The target is a DUF2845 domain-containing protein from Pseudomonas: MKKVLAKTVLMLGLTATAVVAHAATDTLRCGSQLISVGDRMFEVQQKCGQPVSQDIVGYKETVNHFRQVDQVQVQEWIYGPNSGMYQYLRFEGGRLVRIDSKRGR

The starting binder is a nanobody, numbered sequentially along its chain: DVQLVESGGGLVQAGGSLRLSCAASGFTFSTYDMYWGRQAPGKGREWVSGISKSGSLTAYASSVKGRFTISRDNAKNTLYLQMNNLKPEDTALYYCARDPEPDSYDTSLYWGQGTQVTVSS

Computed backbone of the complex, before any changes:
Amino acid sequence: MKKVLAKTVLMLGLTATAVVAHAATDTLRCGSQLISVGDRMFEVQQKCGQPVSQDIVGYKETVNHFRQVDQVQVQEWIYGPNSGMYQYLRFEGGRLVRIDSKRGR
Amino acid sequence: DVQLVESGGGLVQAGGSLRLSCAASGFTFSTYDMYWGRQAPGKGREWVSGISKSGSLTAYASSVKGRFTISRDNAKNTLYLQMNNLKPEDTALYYCARDPEPDSYDTSLYWGQGTQVTVSS
């Protein structure tokens, strides 16, 4: 008598809690126009209009053209809400480097 | 070579006004976006305001919006900052800045030497 080993199905019950997440993207559509990582501040403002917030959030060290350590300003611009979504734009040295989309509560 | 020379700083009482100027030379001024920054003692450099190459678009840090006005005169190669309703926390060395060279791996703004603004309470 050989009993075939029953397949043990381990059911891990994952209770998914709703987590508000943000997503990073390389582009953002503003009406009919598109902004991209690498765009200058006023290129973004021309295409997307006035943000609801513009503030300094930090500094980043760089090497200038004299091969000296220098600091560039880090700014955060916030657009929205549009259909519950906020767009957080990070600028380093006047260039767009990151776009994060976040659903508001 | 690129030169940015700020002037118009000084000592002023709280609530007062100053107008800063930045004389630009060594590059085609009208083809660059321009900025004002400031640095208080013991702090990092803070972005204050920016203006597009044509002057048609402006932007301000929330701490100065409604009090400061950036402008430019492309015929005179000069950038301006009108500062009204000055507060002690506006005390800093003020710099003008130009966008980096398009082909440089260096993305740092090109900064001037600065002009001191001191606001007494």

All structures and changes in binding described here are computational predictions, not experimental observations.

What does Y35V do to the starting design? It replaces the aromatic Tyr35 in the binder's CDR1 loop with a small, branched side chain. The starting design has no reliably modelled position on the target, so the tyrosine's contacts are unknown.

Result: The variant ranks lower and is dropped. It cannot be placed reliably either, so no contact explains the loss.

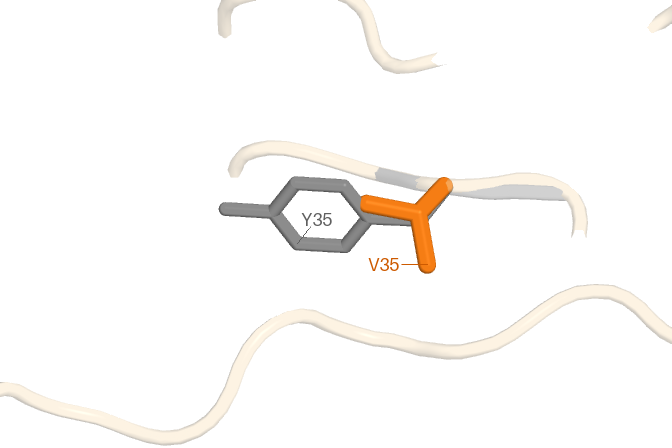
Y35V, with the old binder laid onto the new pose, the old side chain gray and the new one orange; target residues, blue in close-ups, are too distant to appear here. Each close-up shows one of several predicted models, with close polar atoms joined by dashes; some don't hold up in repeat predictions, and the text doesn't count them.

How does the starting design respond to S52T in CDR2 together with D106L in CDR3? The first mutation adds a methyl group and the second trades a negative charge for a hydrophobic side chain. Neither Ser52 nor Asp106 has known contacts.

Result: The pair is predicted to diminish binding and is not kept. The binding mode remains uncertain, and the two effects cannot be separated.

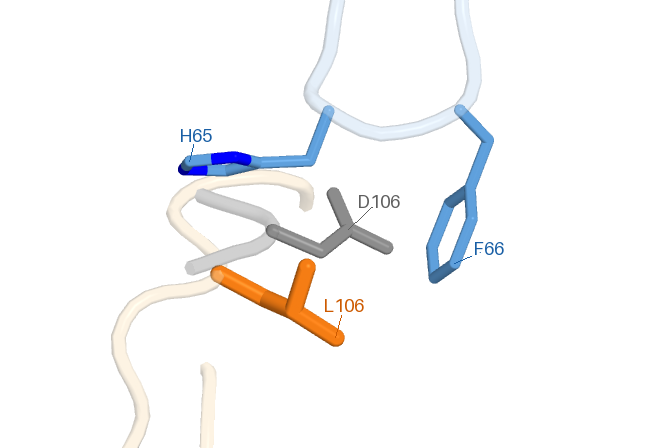
D106L near target His65 and Phe66, with the old binder laid onto the new pose.

What about Y35I, which puts a somewhat larger side chain than valine at the same CDR1 position, still without known partners?

Result: This variant also ranks below the starting design, with no dependable pose. Since both aliphatic replacements lose, the ring or hydroxyl of the binder's Tyr35 may be useful.

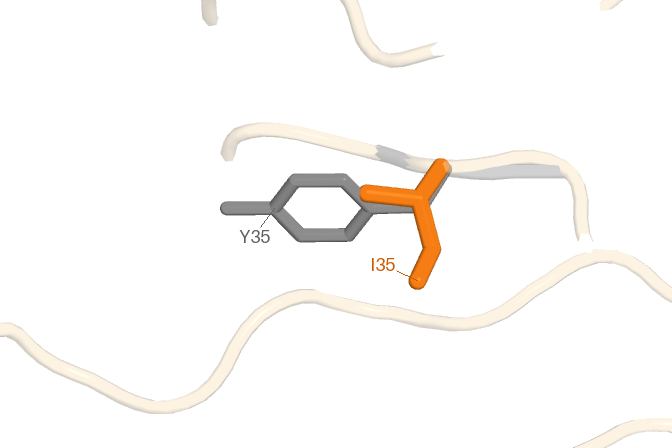
Y35I, with the old binder laid onto the new pose and no target residue near enough to draw.

Does K53R change anything? It keeps the positive charge of Lys53 in CDR2, whose contacts are unknown, but spreads it over a guanidinium group.

Result: The ranking is about the same, and the binder's placement is still unresolved. The starting sequence remains the working design.

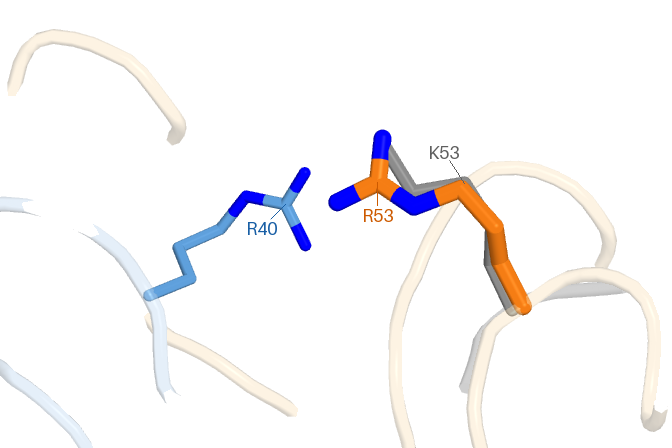
K53R, shown with target Arg40.

What follows from T107V in CDR3? Thr107 has no assignable contacts, and valine keeps its branched shape while replacing the hydroxyl with a methyl group.

Result: The variant is predicted to bind more tightly and becomes the working design. It now has a credible pose, with Val107 resting against target Val72. A fully nonpolar side chain probably suits that hydrophobic neighbour better than one whose hydroxyl needs a partner.

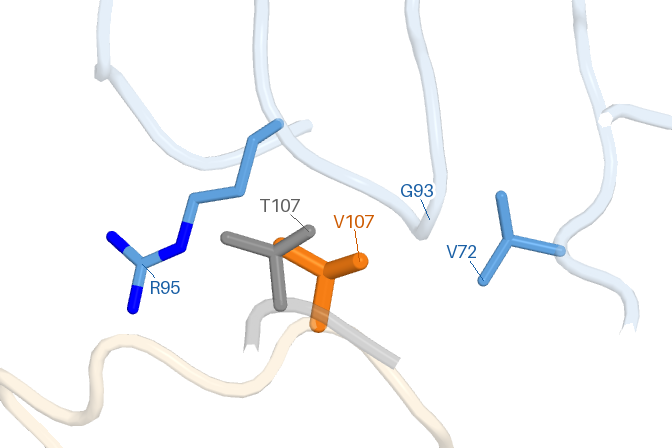
T107V among target Val72, Gly93 and Arg95.

With Val107 in place, what happens when S52G and K53A shorten two CDR2 side chains? Ser52 lies against target Phe42, while Lys53 makes no consistent contact with the target.

Result: The variant is expected to be a weaker binder, and its pose becomes uncertain. Glycine may give up the contact with Phe42 and loosen the loop, although a cost from K53A cannot be excluded.

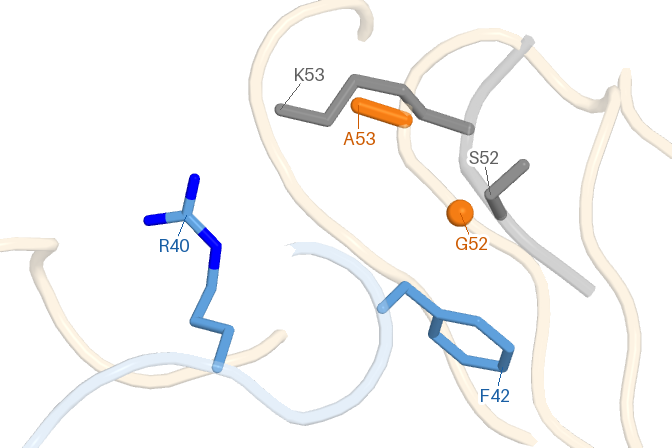
S52G and K53A, shown with target Arg40 and Phe42.

How does the working design fare with two new charges, T58K in CDR2 and V107D in CDR3? Thr58 has a backbone hydrogen bond with target Gln45, and Val107 sits against target Val72.

Result: It ranks lower with these mutations and can no longer be placed with confidence. Aspartate is plausibly a poor partner for the nonpolar Val72, in line with the gain from T107V, but the lysine may contribute too.

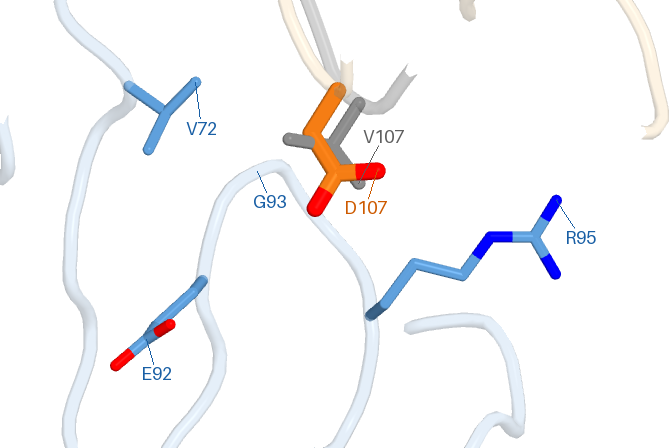
V107D laid onto the earlier design's pose, near target Val72, Glu92, Gly93 and Arg95.

What is the effect of adding lysines through G50K in CDR2 and S108K in CDR3? Gly50 only grazes target Phe42, and Ser108 lightly touches target Thr62, Asn64, Asp70 and Val72.

Result: The variant is predicted to bind far more weakly. No reliable pose remains, so there is no evidence of a salt bridge to Asp70. One or both sites may lack room for a long, charged side chain.

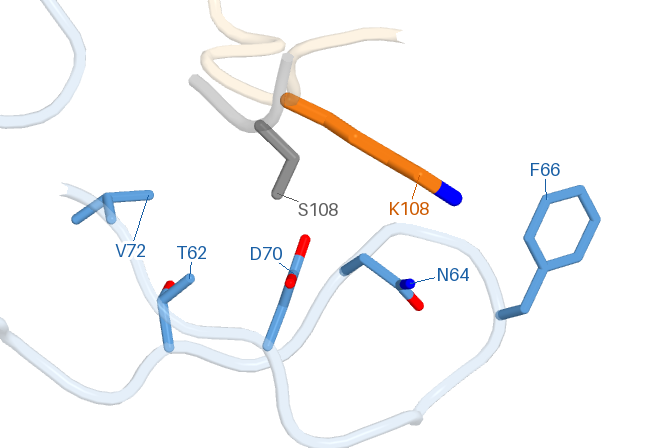
S108K laid onto the earlier design's pose, near target Thr62, Asn64, Phe66, Asp70 and Val72.

What if Ser108 instead becomes arginine, S108R, alongside I51F in CDR2? The serine has the same light contacts around target Asn64 and Asp70, and Ile51 just brushes target Phe42.

Result: This pair ranks far lower and leaves the binding mode undefined. Both variants with a long, positive residue at binder position 108 lose heavily, which suggests a poor fit there. Neither isolates that mutation, however, and the bulky Phe51 could also disturb CDR2.

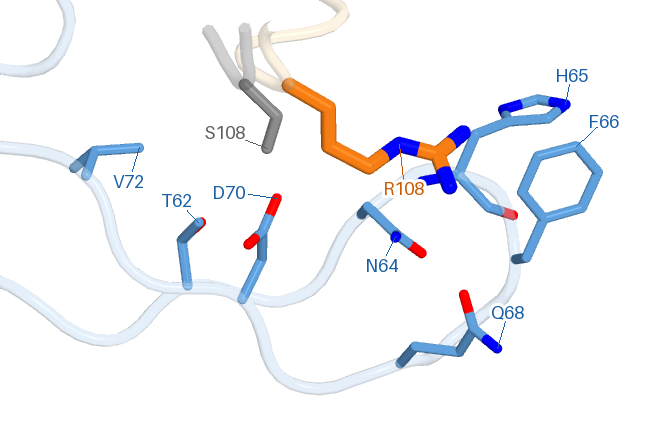
S108R laid onto the earlier design's pose, with target residues including Thr62, Asn64, Asp70 and Val72.

How do Y35I in CDR1 and T58Y in CDR2 behave together, one removing an aromatic ring and the other adding one? In the working design, Tyr35 makes glancing contact with target Met41 and Phe42, and Thr58 has its backbone hydrogen bond with target Gln45.

Result: A much weaker binder is expected, with no trustworthy pose. Y35I alone was already unfavorable in the starting design, so it probably accounts for part of the loss. The share due to Tyr58 is unknown.

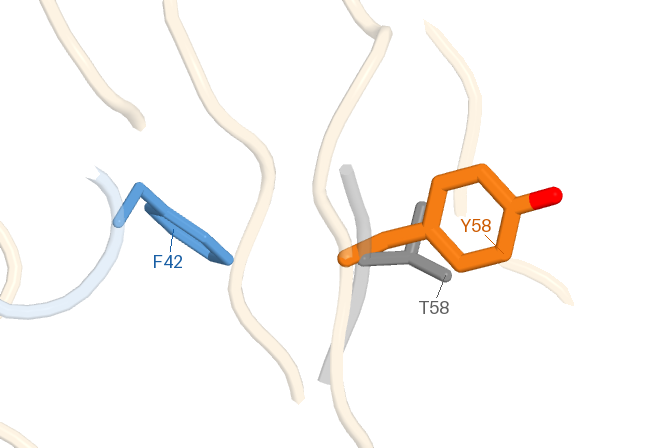
T58Y laid onto the earlier design's pose, with target Phe42.

What comes of two hydrophobic substitutions in CDR2, I51M and L57W? Ile51 is at the fringe of target Phe42, whereas Leu57 nestles against target Phe42, Gln45 and Gln46.

Result: The mutations are predicted to diminish binding sharply, and the model no longer settles on a pose. Tryptophan may be too large for the space leucine occupies, though the flexible methionine could also matter.

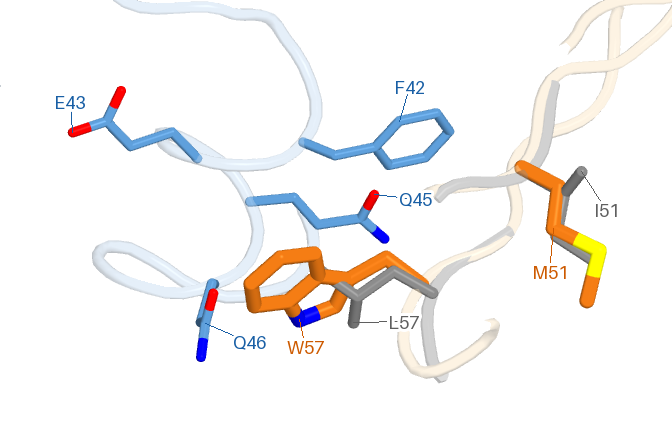
L57W and I51M laid onto the earlier design's pose, near target Phe42, Glu43, Gln45 and Gln46.

And if binder position 57 becomes small and polar, with L57S accompanying S52T? Both original CDR2 residues lean on target Phe42, and Leu57 also meets target Gln45 and Gln46.

Result: The variant ranks far below the working design, and its contacts cannot be assigned. Serine would remove much of the nonpolar surface that leucine offers Phe42. S52T has now appeared in two losing pairs, so it may carry a cost of its own.

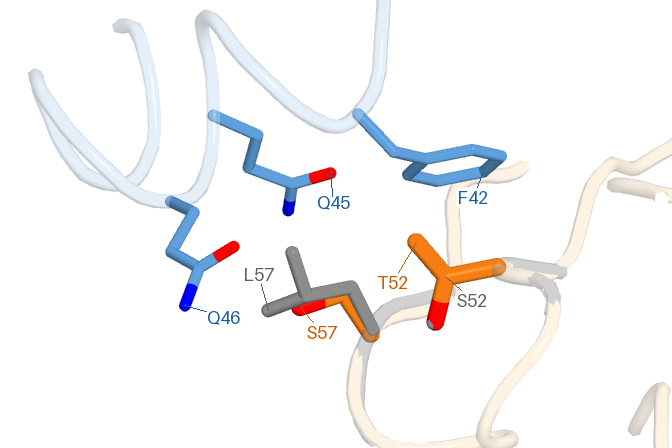
L57S and S52T laid onto the earlier design's pose, near target Phe42, Gln45 and Gln46.

What does K53R do now that the binder carries Val107? Lys53 in CDR2 has no lasting partner on the target.

Result: Predicted binding is essentially unchanged, and the working design keeps its lysine. Arg53 comes close to the similarly charged target Arg40, while the binder's Glu101 gains a backbone hydrogen bond with that same residue. The repulsion and the new bond may roughly cancel.

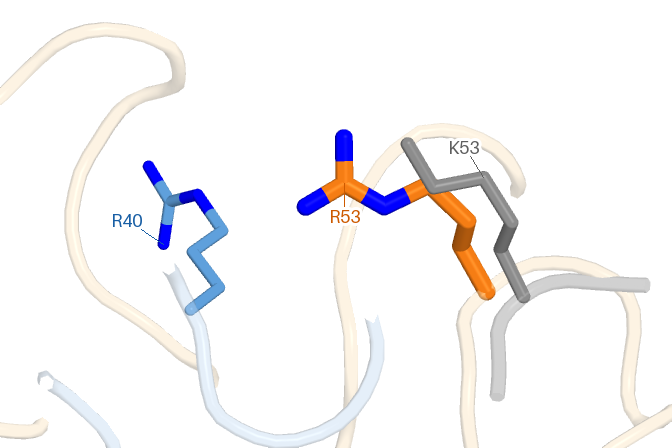
K53R in the binder carrying Val107, shown with target Arg40.

What happens when K53R is combined with A59Q, also in CDR2? Lys53 has no steady contact, and Ala59 touches target Phe42. Glutamine extends that short side chain and ends in an amide.

Result: The variant is predicted to bind far more tightly, and both mutations enter the working design. Gln59 fits against target Phe42, Gln54 and Trp77 and forms a hydrogen bond with target Gln45, while Arg53 finds no regular partner. Elsewhere, the binder's Trp47 gains a backbone hydrogen bond with target Tyr59, and its Val107 gains contact with target Arg95. Because K53R alone made little difference, A59Q is the likely source of the gain. Glutamine seems long enough to reach the aromatic rings while satisfying a polar neighbour.

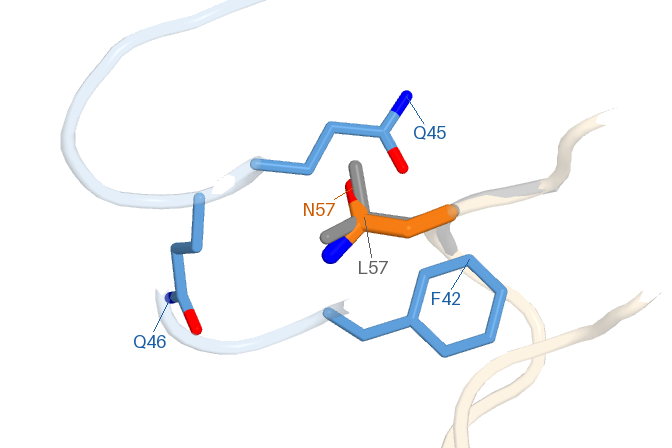
L57N laid onto the earlier design's pose, near target Phe42, Gln45 and Gln46.



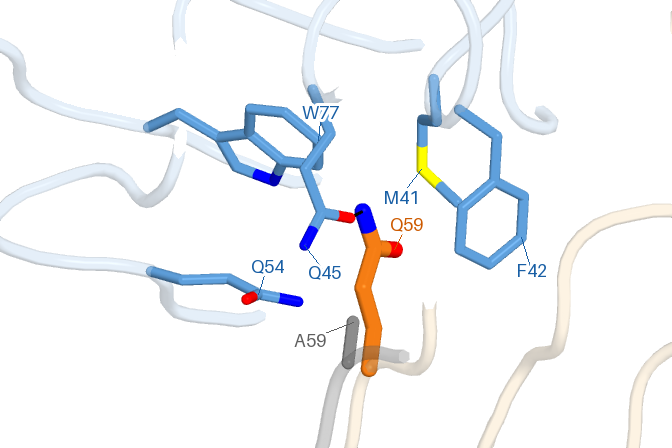
A59Q among target Met41, Phe42, Gln45, Gln54 and Trp77.

What about L57N on its own? This variant precedes the K53R and A59Q pair, so its comparison is with the design carrying only T107V. Asparagine is close to leucine in size but polar, and Leu57 in CDR2 contacts target Phe42, Gln45 and Gln46.

Result: It ranks far lower, loses its defined pose and is not kept. Here the loss belongs to binder position 57 alone. Together with the tryptophan and serine variants, it suggests a need for both hydrophobicity and suitable size.

With Arg53, Gln59 and Val107 in the binder, what is the effect of trimming a carbon from each of two residues, T31S in CDR1 and I51V in CDR2? Thr31 has no persistent target contact, and Ile51 only skims target Phe42.

Result: The variant ranks higher and becomes the working design. Ser31 still has no steady partner and Val51 still only skims Phe42, so the contacts do not explain the gain, and neither mutation can be credited alone.

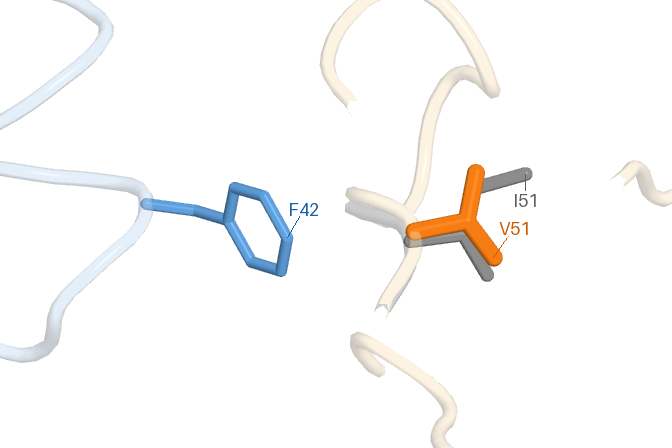
I51V, shown with target Phe42.

How does this design respond to shortening two CDR2 residues with L57V and Q59A? Leu57 rests on target Phe42, Gln45 and Gln46. Gln59 contacts target Phe42, Gln54 and Trp77, and both touches and hydrogen-bonds to target Gln45.

Result: The variant is expected to be a far weaker binder, has no reliable pose and is dropped. Undoing A59Q probably forfeits the glutamine's added contacts, and valine may not reach as far as leucine does.

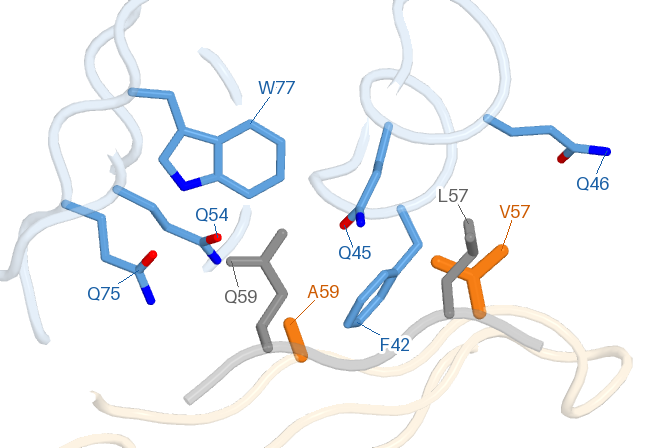
Q59A and L57V, shown with target Phe42, Gln45, Gln46, Gln54, Gln75 and Trp77.

The best design overall carries T31S, I51V, K53R, A59Q and T107V. It ranks far higher than the starting design, and its interface is predicted with moderate confidence.

Its sequence is: DVQLVESGGGLVQAGGSLRLSCAASGFTFSSYDMYWGRQAPGKGREWVSGVSRSGSLTQYASSVKGRFTISRDNAKNTLYLQMNNLKPEDTALYYCARDPEPDSYDVSLYWGQGTQVTVSS

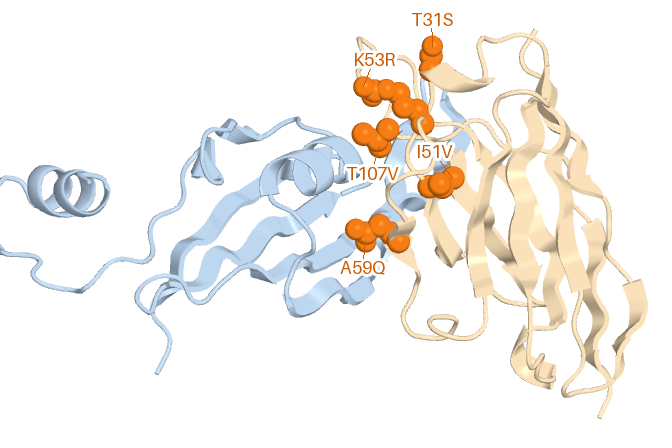
The whole final complex, with the target pale blue, the binder pale orange and side chains that differ from the start as orange spheres.

The predictions favor a binder that gathers Asp33, Ser52, Leu57 and Gln59 around target Phe42. The clearest preferences are a medium-sized hydrophobic leucine at binder position 57, a glutamine at 59 that reaches target Trp77 and hydrogen-bonds to target Gln45, and a small, nonpolar valine at 107, which lies against target Arg95 in the final model.

Other modelled contacts support these. In CDR3, Asp99 forms a salt bridge with target Arg40 and Pro100 rests against it, Ser104 has a backbone hydrogen bond with target Arg95, and Ser108 meets target Asn64. In the framework, Arg45 and Trp47 have backbone hydrogen bonds with target Gln71 and Tyr59 respectively, and Trp47 also lies against target Ile56 and Gln73.

The predictions disfavor a polar residue at binder position 57 and valine or isoleucine in place of Tyr35. Less certainly, because the evidence comes from paired mutations, they also argue against resizing Leu57, replacing Ser52 or Thr58, putting phenylalanine or methionine at 51, placing a negative charge at 107, or adding long, positive side chains at 50 or 108.